The target was superoxide dismutase from Paenibacillus sp. 598K.

Target sequence: MPPEPLAAQLTRDFGSFEAFQQQFSQAAEKVEGGGWTILVWSPRSGRLEILQAEKHQNLSQWDVIPLLPLDVWEHAYYLKHQNKRADYIQDWWKVVNWPYVNERFIEARRLRWQPY

Starting minibinder sequence: DEDEDEELDKKYDEALKKYSEAFLEVAKSGDNKEFSEAIAGFFELQFETYKEEAKKEGNEDEEEFKLAKETLKSYKEMFVQDAESFKKLIKANQ

All structures and binding outcomes described here were predicted by computation, and none was measured.

## Mutant 1: F42L+Q81S+F86M

Judged against the starting design, the first baseline, F42L+Q81S+F86M conferred no real change in predicted binding. Leucine at binder position 42 still lay against target W36, while serine at 81 kept target Y100 but lost N97. Position 86 only grazed the target with either side chain. The mutations were not kept.

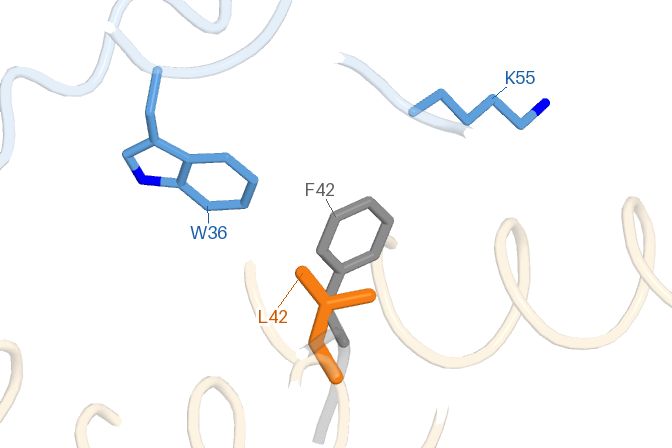
F42L beside target W36 and K55, with the old side chain in gray, the new one in orange and target residues in blue. Dashes in these pictures mark polar contacts in a single prediction; only those that persist from model to model count as bonds in the text.

## Mutant 2: I39M+F42G+L67Q

When I39M+F42G+L67Q was tried, modelled binding dropped. Binder M39 still met target W36, but G42 had no side chain to do so, and Q67 kept target W113 while losing D63. Reduced hydrophobic packing or a glycine loosening helix 2 may have been responsible, though no mutation was isolated.

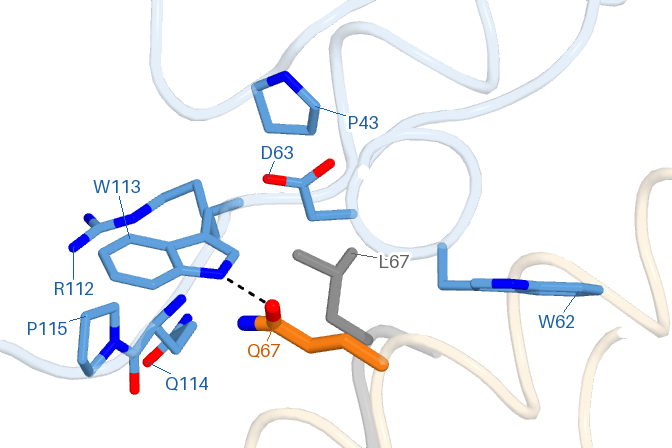
L67Q near target P43, W62, D63 and W113.

## Mutant 3: F42H+F43I+T71N

With F42H+F43I+T71N in place, the target was predicted to be engaged less well than by the baseline. Binder H42 stayed on target W36, and N71 preserved the hydrogen bonds to the backbone of target W62 and V64. Binder I43 only brushed target L59, and binder Q46 came off target W62. With so much retained, the contacts did not identify a clear cause.

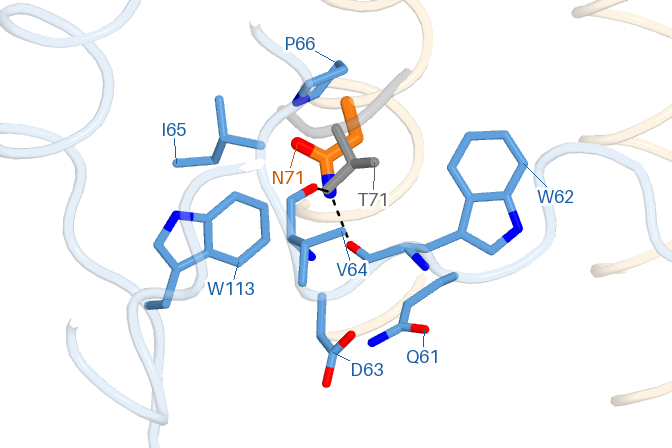
T71N alongside target W62, V64 and P66.

## Mutant 4: F23A+L72V+N93Q

The F23A+L72V+N93Q mutant was predicted to bind about as strongly as the baseline. Alanine at binder position 23 kept target H75 but no longer reached A76. Binder V72 and Q93 retained their respective target partners, W62 and K80. A large ring at position 23 therefore seemed dispensable.

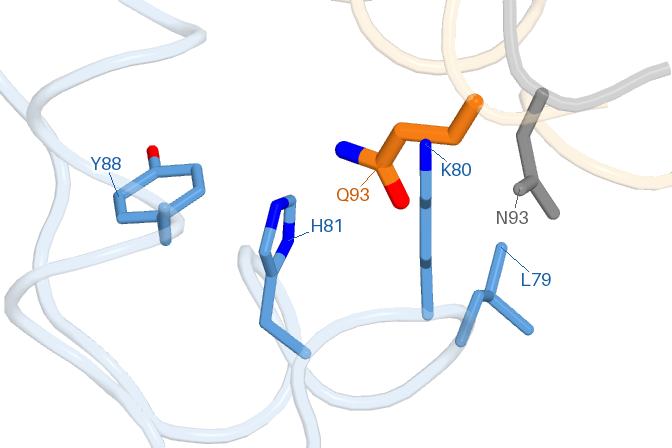
N93Q near target L79, K80, H81 and Y88.

## Mutant 5: E77D

The binder carrying E77D performed like the baseline in the prediction. The shorter acid lost the salt bridge to target R104, while its backbone still hydrogen-bonded to target Y100. Either that bridge contributed little, or new contacts along binder helix 1 made up for it.

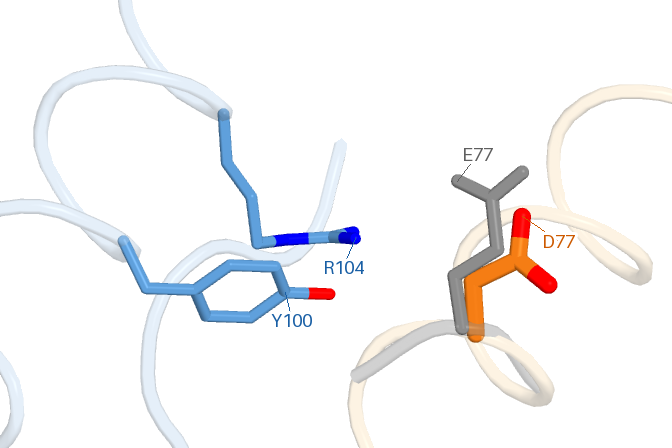
E77D beside target Y100 and R104.

## Mutant 6: E77H+Q81M+L89G

Relative to the baseline, E77H+Q81M+L89G greatly diminished predicted binding. No reliable bound arrangement emerged, so the new contacts could not be read. Previously, binder E77 and Q81 had met the target around Y100, and binder L89 had rested on target Y88 and D91. Replacing that leucine with glycine plausibly cost both packing and helix stability, but the other mutations could have contributed.

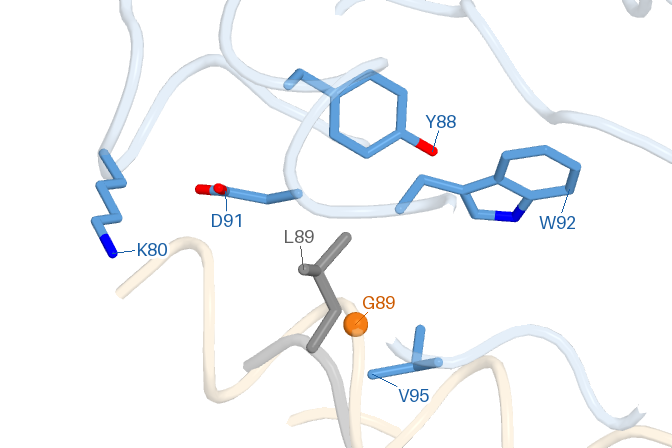
L89G near target Y88, D91, W92 and V95.

## Mutant 7: L16F+S74A+N93L

When L16F+S74A+N93L was tried, modelled binding held steady. Binder F16 kept target W73 and exchanged K55 for H75, while position 93 moved from target K80 to Y88 and D91. Binder A74 still sat against target P66 but lacked the serine's side-chain hydrogen bonds to target P66 and R104, suggesting that the hydroxyl was not essential.

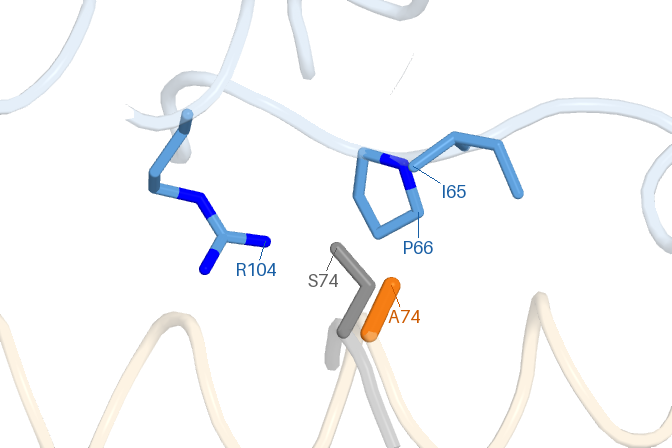
S74A beside target I65, P66 and R104.

## Mutant 8: F47G

With F47G in place, predicted engagement of the target was poorer than the baseline's. The binder's phenylalanine had leaned on target W62, which glycine scarcely reached. This lone mutation suggested that covering the tryptophan's broad ring mattered, although glycine may also have destabilized helix 2.

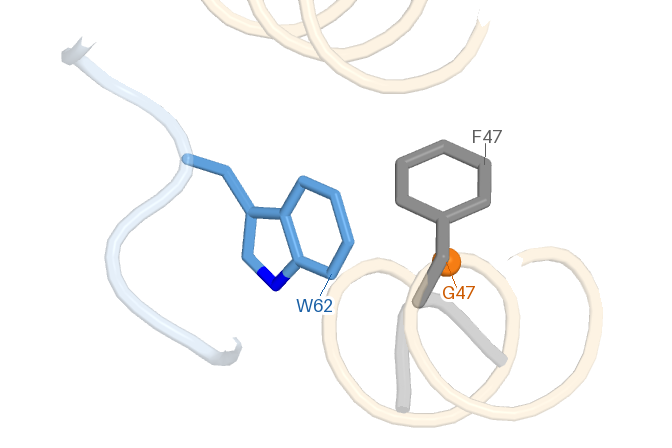
F47G next to target W62.

## Mutant 9: Y75D

The Y75D mutant was predicted to bind far more weakly than the baseline and could not be placed on the target with confidence. Binder Y75, on helix 3, had nestled among target I38, W62 and P66. Aspartate probably failed to fill that hydrophobic site and brought a charge that would be costly to bury.

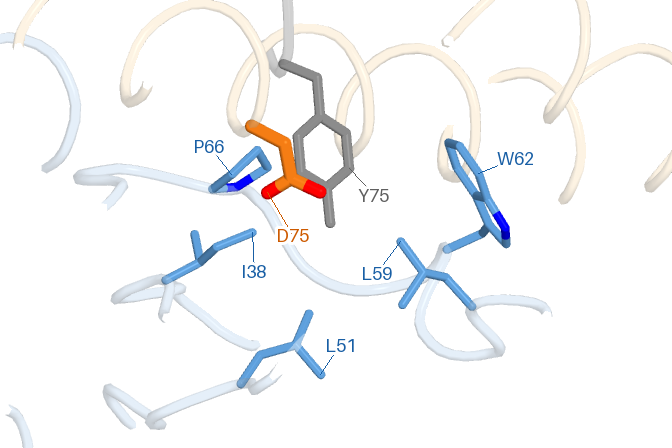
Y75D laid onto the earlier design's pose, among target I38, L51, L59, W62 and P66.

## Mutant 10: L67F

The binder carrying L67F outperformed the baseline in the prediction. Leucine at this helix 3 position had contacted target D63 and W113; phenylalanine kept both and extended to target P43, V64 and I65. The larger ring appeared to fill a mostly nonpolar patch more completely, outweighing losses elsewhere that included the salt bridge from binder E77 to target R104. This mutant became the baseline.

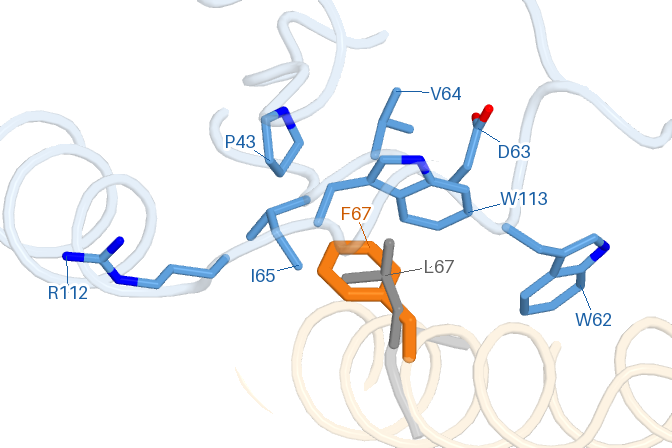
L67F among target P43, D63, V64, I65 and W113.

## Mutant 11: F23T+Y50F+N93L

Judged against the new baseline, F23T+Y50F+N93L left predicted binding essentially unchanged. Binder T23 kept target H75 but lost A76, and binder F50 kept target W62 but lost Q57 and L59. Leucine at 93 gave up a hydrogen bond to target K80, yet remained against it and added D91. The mutations were not kept.

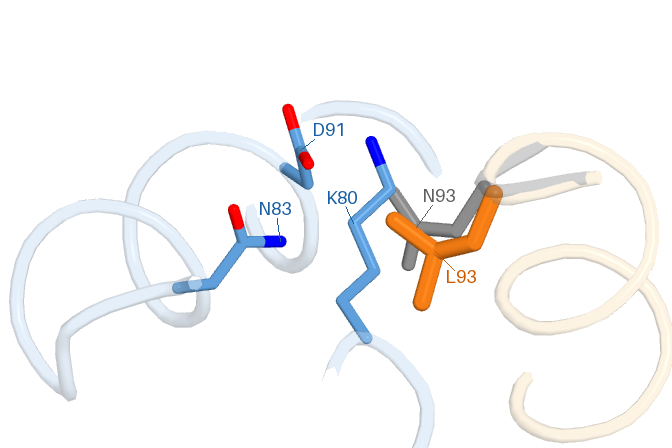
N93L near target K80, N83 and D91.

## Mutant 12: F42V+T49K+N93H

When F42V+T49K+N93H was tried, computed binding stayed about level. Binder position 42 lost target K55 and nearly lost W36, while position 49 let go of target Q57. Binder H93 traded a hydrogen bond with target K80 for one with D91. The helix 2 contacts were apparently either minor or offset by the changes at 93.

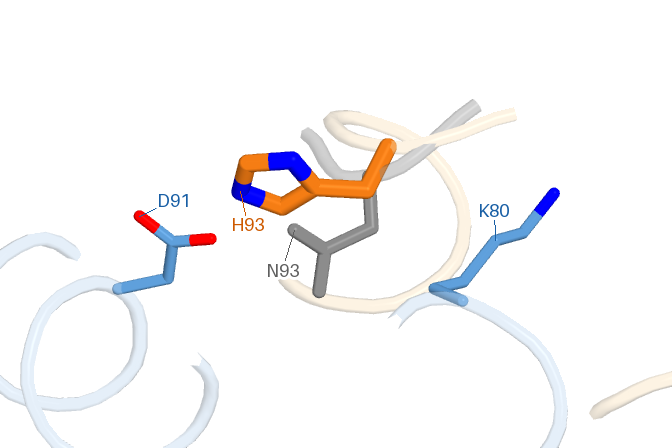
N93H beside target K80 and D91.

## Mutant 13: S20R+F23T+E64K

With S20R+F23T+E64K in place, the target was predicted to be engaged better than by the baseline. Binder R20 lay against target H75 without serine's hydrogen bond, T23 kept target H75 but lost A76, and K64 left target W113. Elsewhere, binder F43 gained target A53 and binder F86 gained target A76.

The contacts at the mutated positions did not explain the improvement, which may have reflected a small shift in how the helices sat. No single mutation could be credited, and all three joined L67F in the baseline.

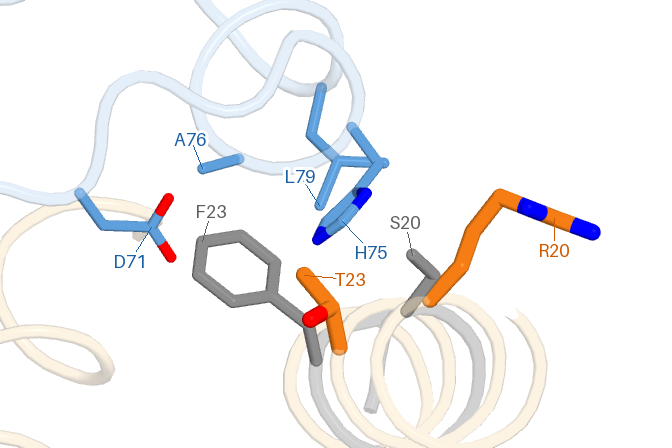
F23T and S20R near target D71, H75, A76 and L79.

## Mutant 14: S85N

The S85N mutant was expected to bind about as strongly as the updated baseline. The binder's serine had hydrogen-bonded to the backbone of target V95, whereas asparagine only skimmed target V95 and N97. That bond seemed to add little, perhaps because water could replace it.

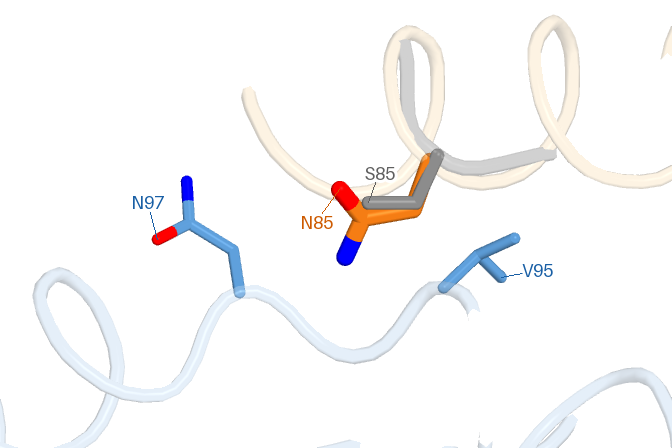
S85N beside target V95 and N97.

## Mutant 15: Y50F+F79M+F86Q

The binder carrying Y50F+F79M+F86Q underperformed the baseline in the prediction. Binder F50 again kept only target W62, M79 retained target W36 and P69, and Q86 exchanged packing against target A76 for a hydrogen bond to Y88. Binder D9 also lost its bonds to target K55 and H56. Because Y50F had been tolerated in mutant 11, removing the rings at 79 and 86 was the likelier cause, though the backgrounds differed.

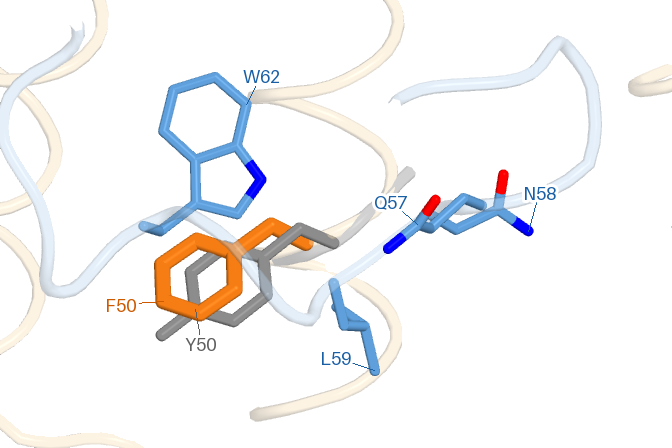
Y50F near target Q57, N58, L59 and W62.

## Mutant 16: A27K

Compared with the baseline, A27K sharply diminished predicted binding, leaving no trustworthy model of the complex. The small alanine on binder helix 1 had fitted against target L79. A long, charged lysine probably could not be accommodated at this close hydrophobic contact.

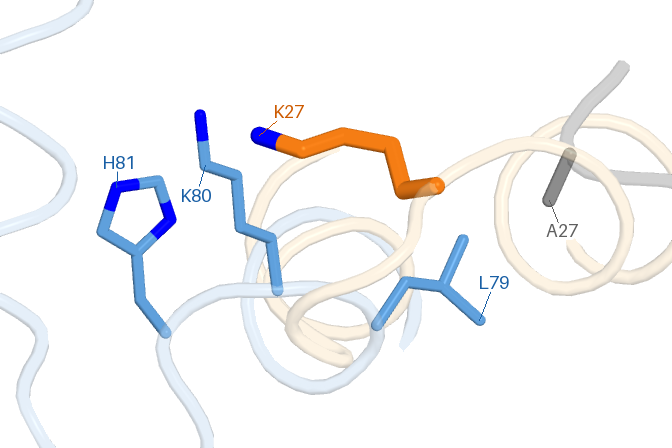
A27K laid onto the earlier design's pose, near target L79, K80 and H81.

## Mutant 17: Y75H

When Y75H was tried, modelled binding fell. Histidine stayed against target P66 but lost the tyrosine's contact with target W62 and its hydrogen bond to the backbone of target Q61. Together with the larger drop for Y75D on the earlier baseline, this suggested that a smaller, more polar ring only partly replaced tyrosine.

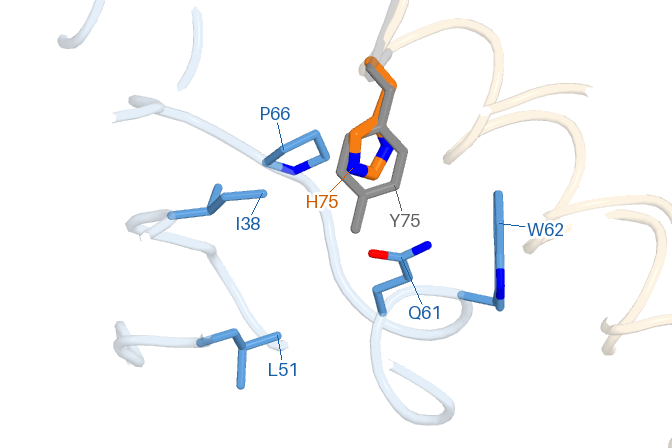
Y75H among target I38, L51, Q61, W62 and P66.

## Mutant 18: A68G

With A68G in place, the target was predicted to be engaged about as well as by the baseline. Removing the binder's methyl group left only a glancing contact with target W62. Unlike the rings at binder positions 47 and 75, this small side chain seemed to contribute little there.

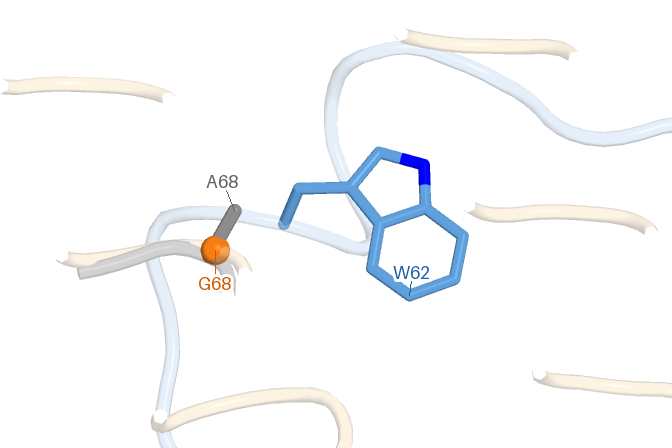
A68G next to target W62.

## The best design

The best design was mutant 13, which carried S20R+F23T+E64K+L67F and was predicted to bind far better than the start, with a confidently modelled interface.

Final sequence: DEDEDEELDKKYDEALKKYREATLEVAKSGDNKEFSEAIAGFFELQFETYKEEAKKEGNEDEEKFKFAKETLKSYKEMFVQDAESFKKLIKANQ

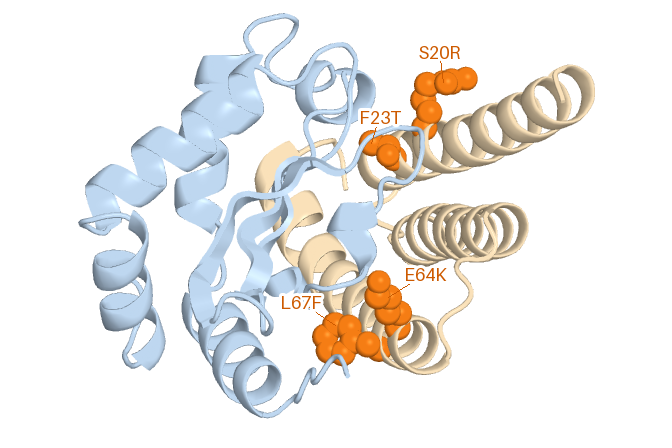
The whole final complex, with the target in pale blue, the binder in pale orange and the side chains that differ from the start as orange spheres.

## What the predictions favored

The predictions favored aromatic packing on and around target W62. On the binder, that meant phenylalanine at 47, tyrosine at 75 spanning target W62 and P66, and phenylalanine at 67 reaching target P43, V64, I65 and W113. Binder T71 hydrogen-bonded to the target backbone in this region, while binder M78 and F79 extended the hydrophobic face toward target P69 and W36, though none of these was tested alone. On helix 1, small A27 suited target L79, and R20 and T23 against target H75 were favored as a set with binder K64.

The binder's side-chain hydrogen bonds or salt bridges at 74, 77, 85 and 93 appeared replaceable, and smaller residues were tolerated at 23 and 68, as were leucine and valine at 42. The predictions disfavored aspartate or histidine at 75, lysine at 27 and glycine at 47. Less certainly, because other mutations accompanied them, they also argued against glycine at 42 or 89 and against giving up the rings at 79 and 86 together.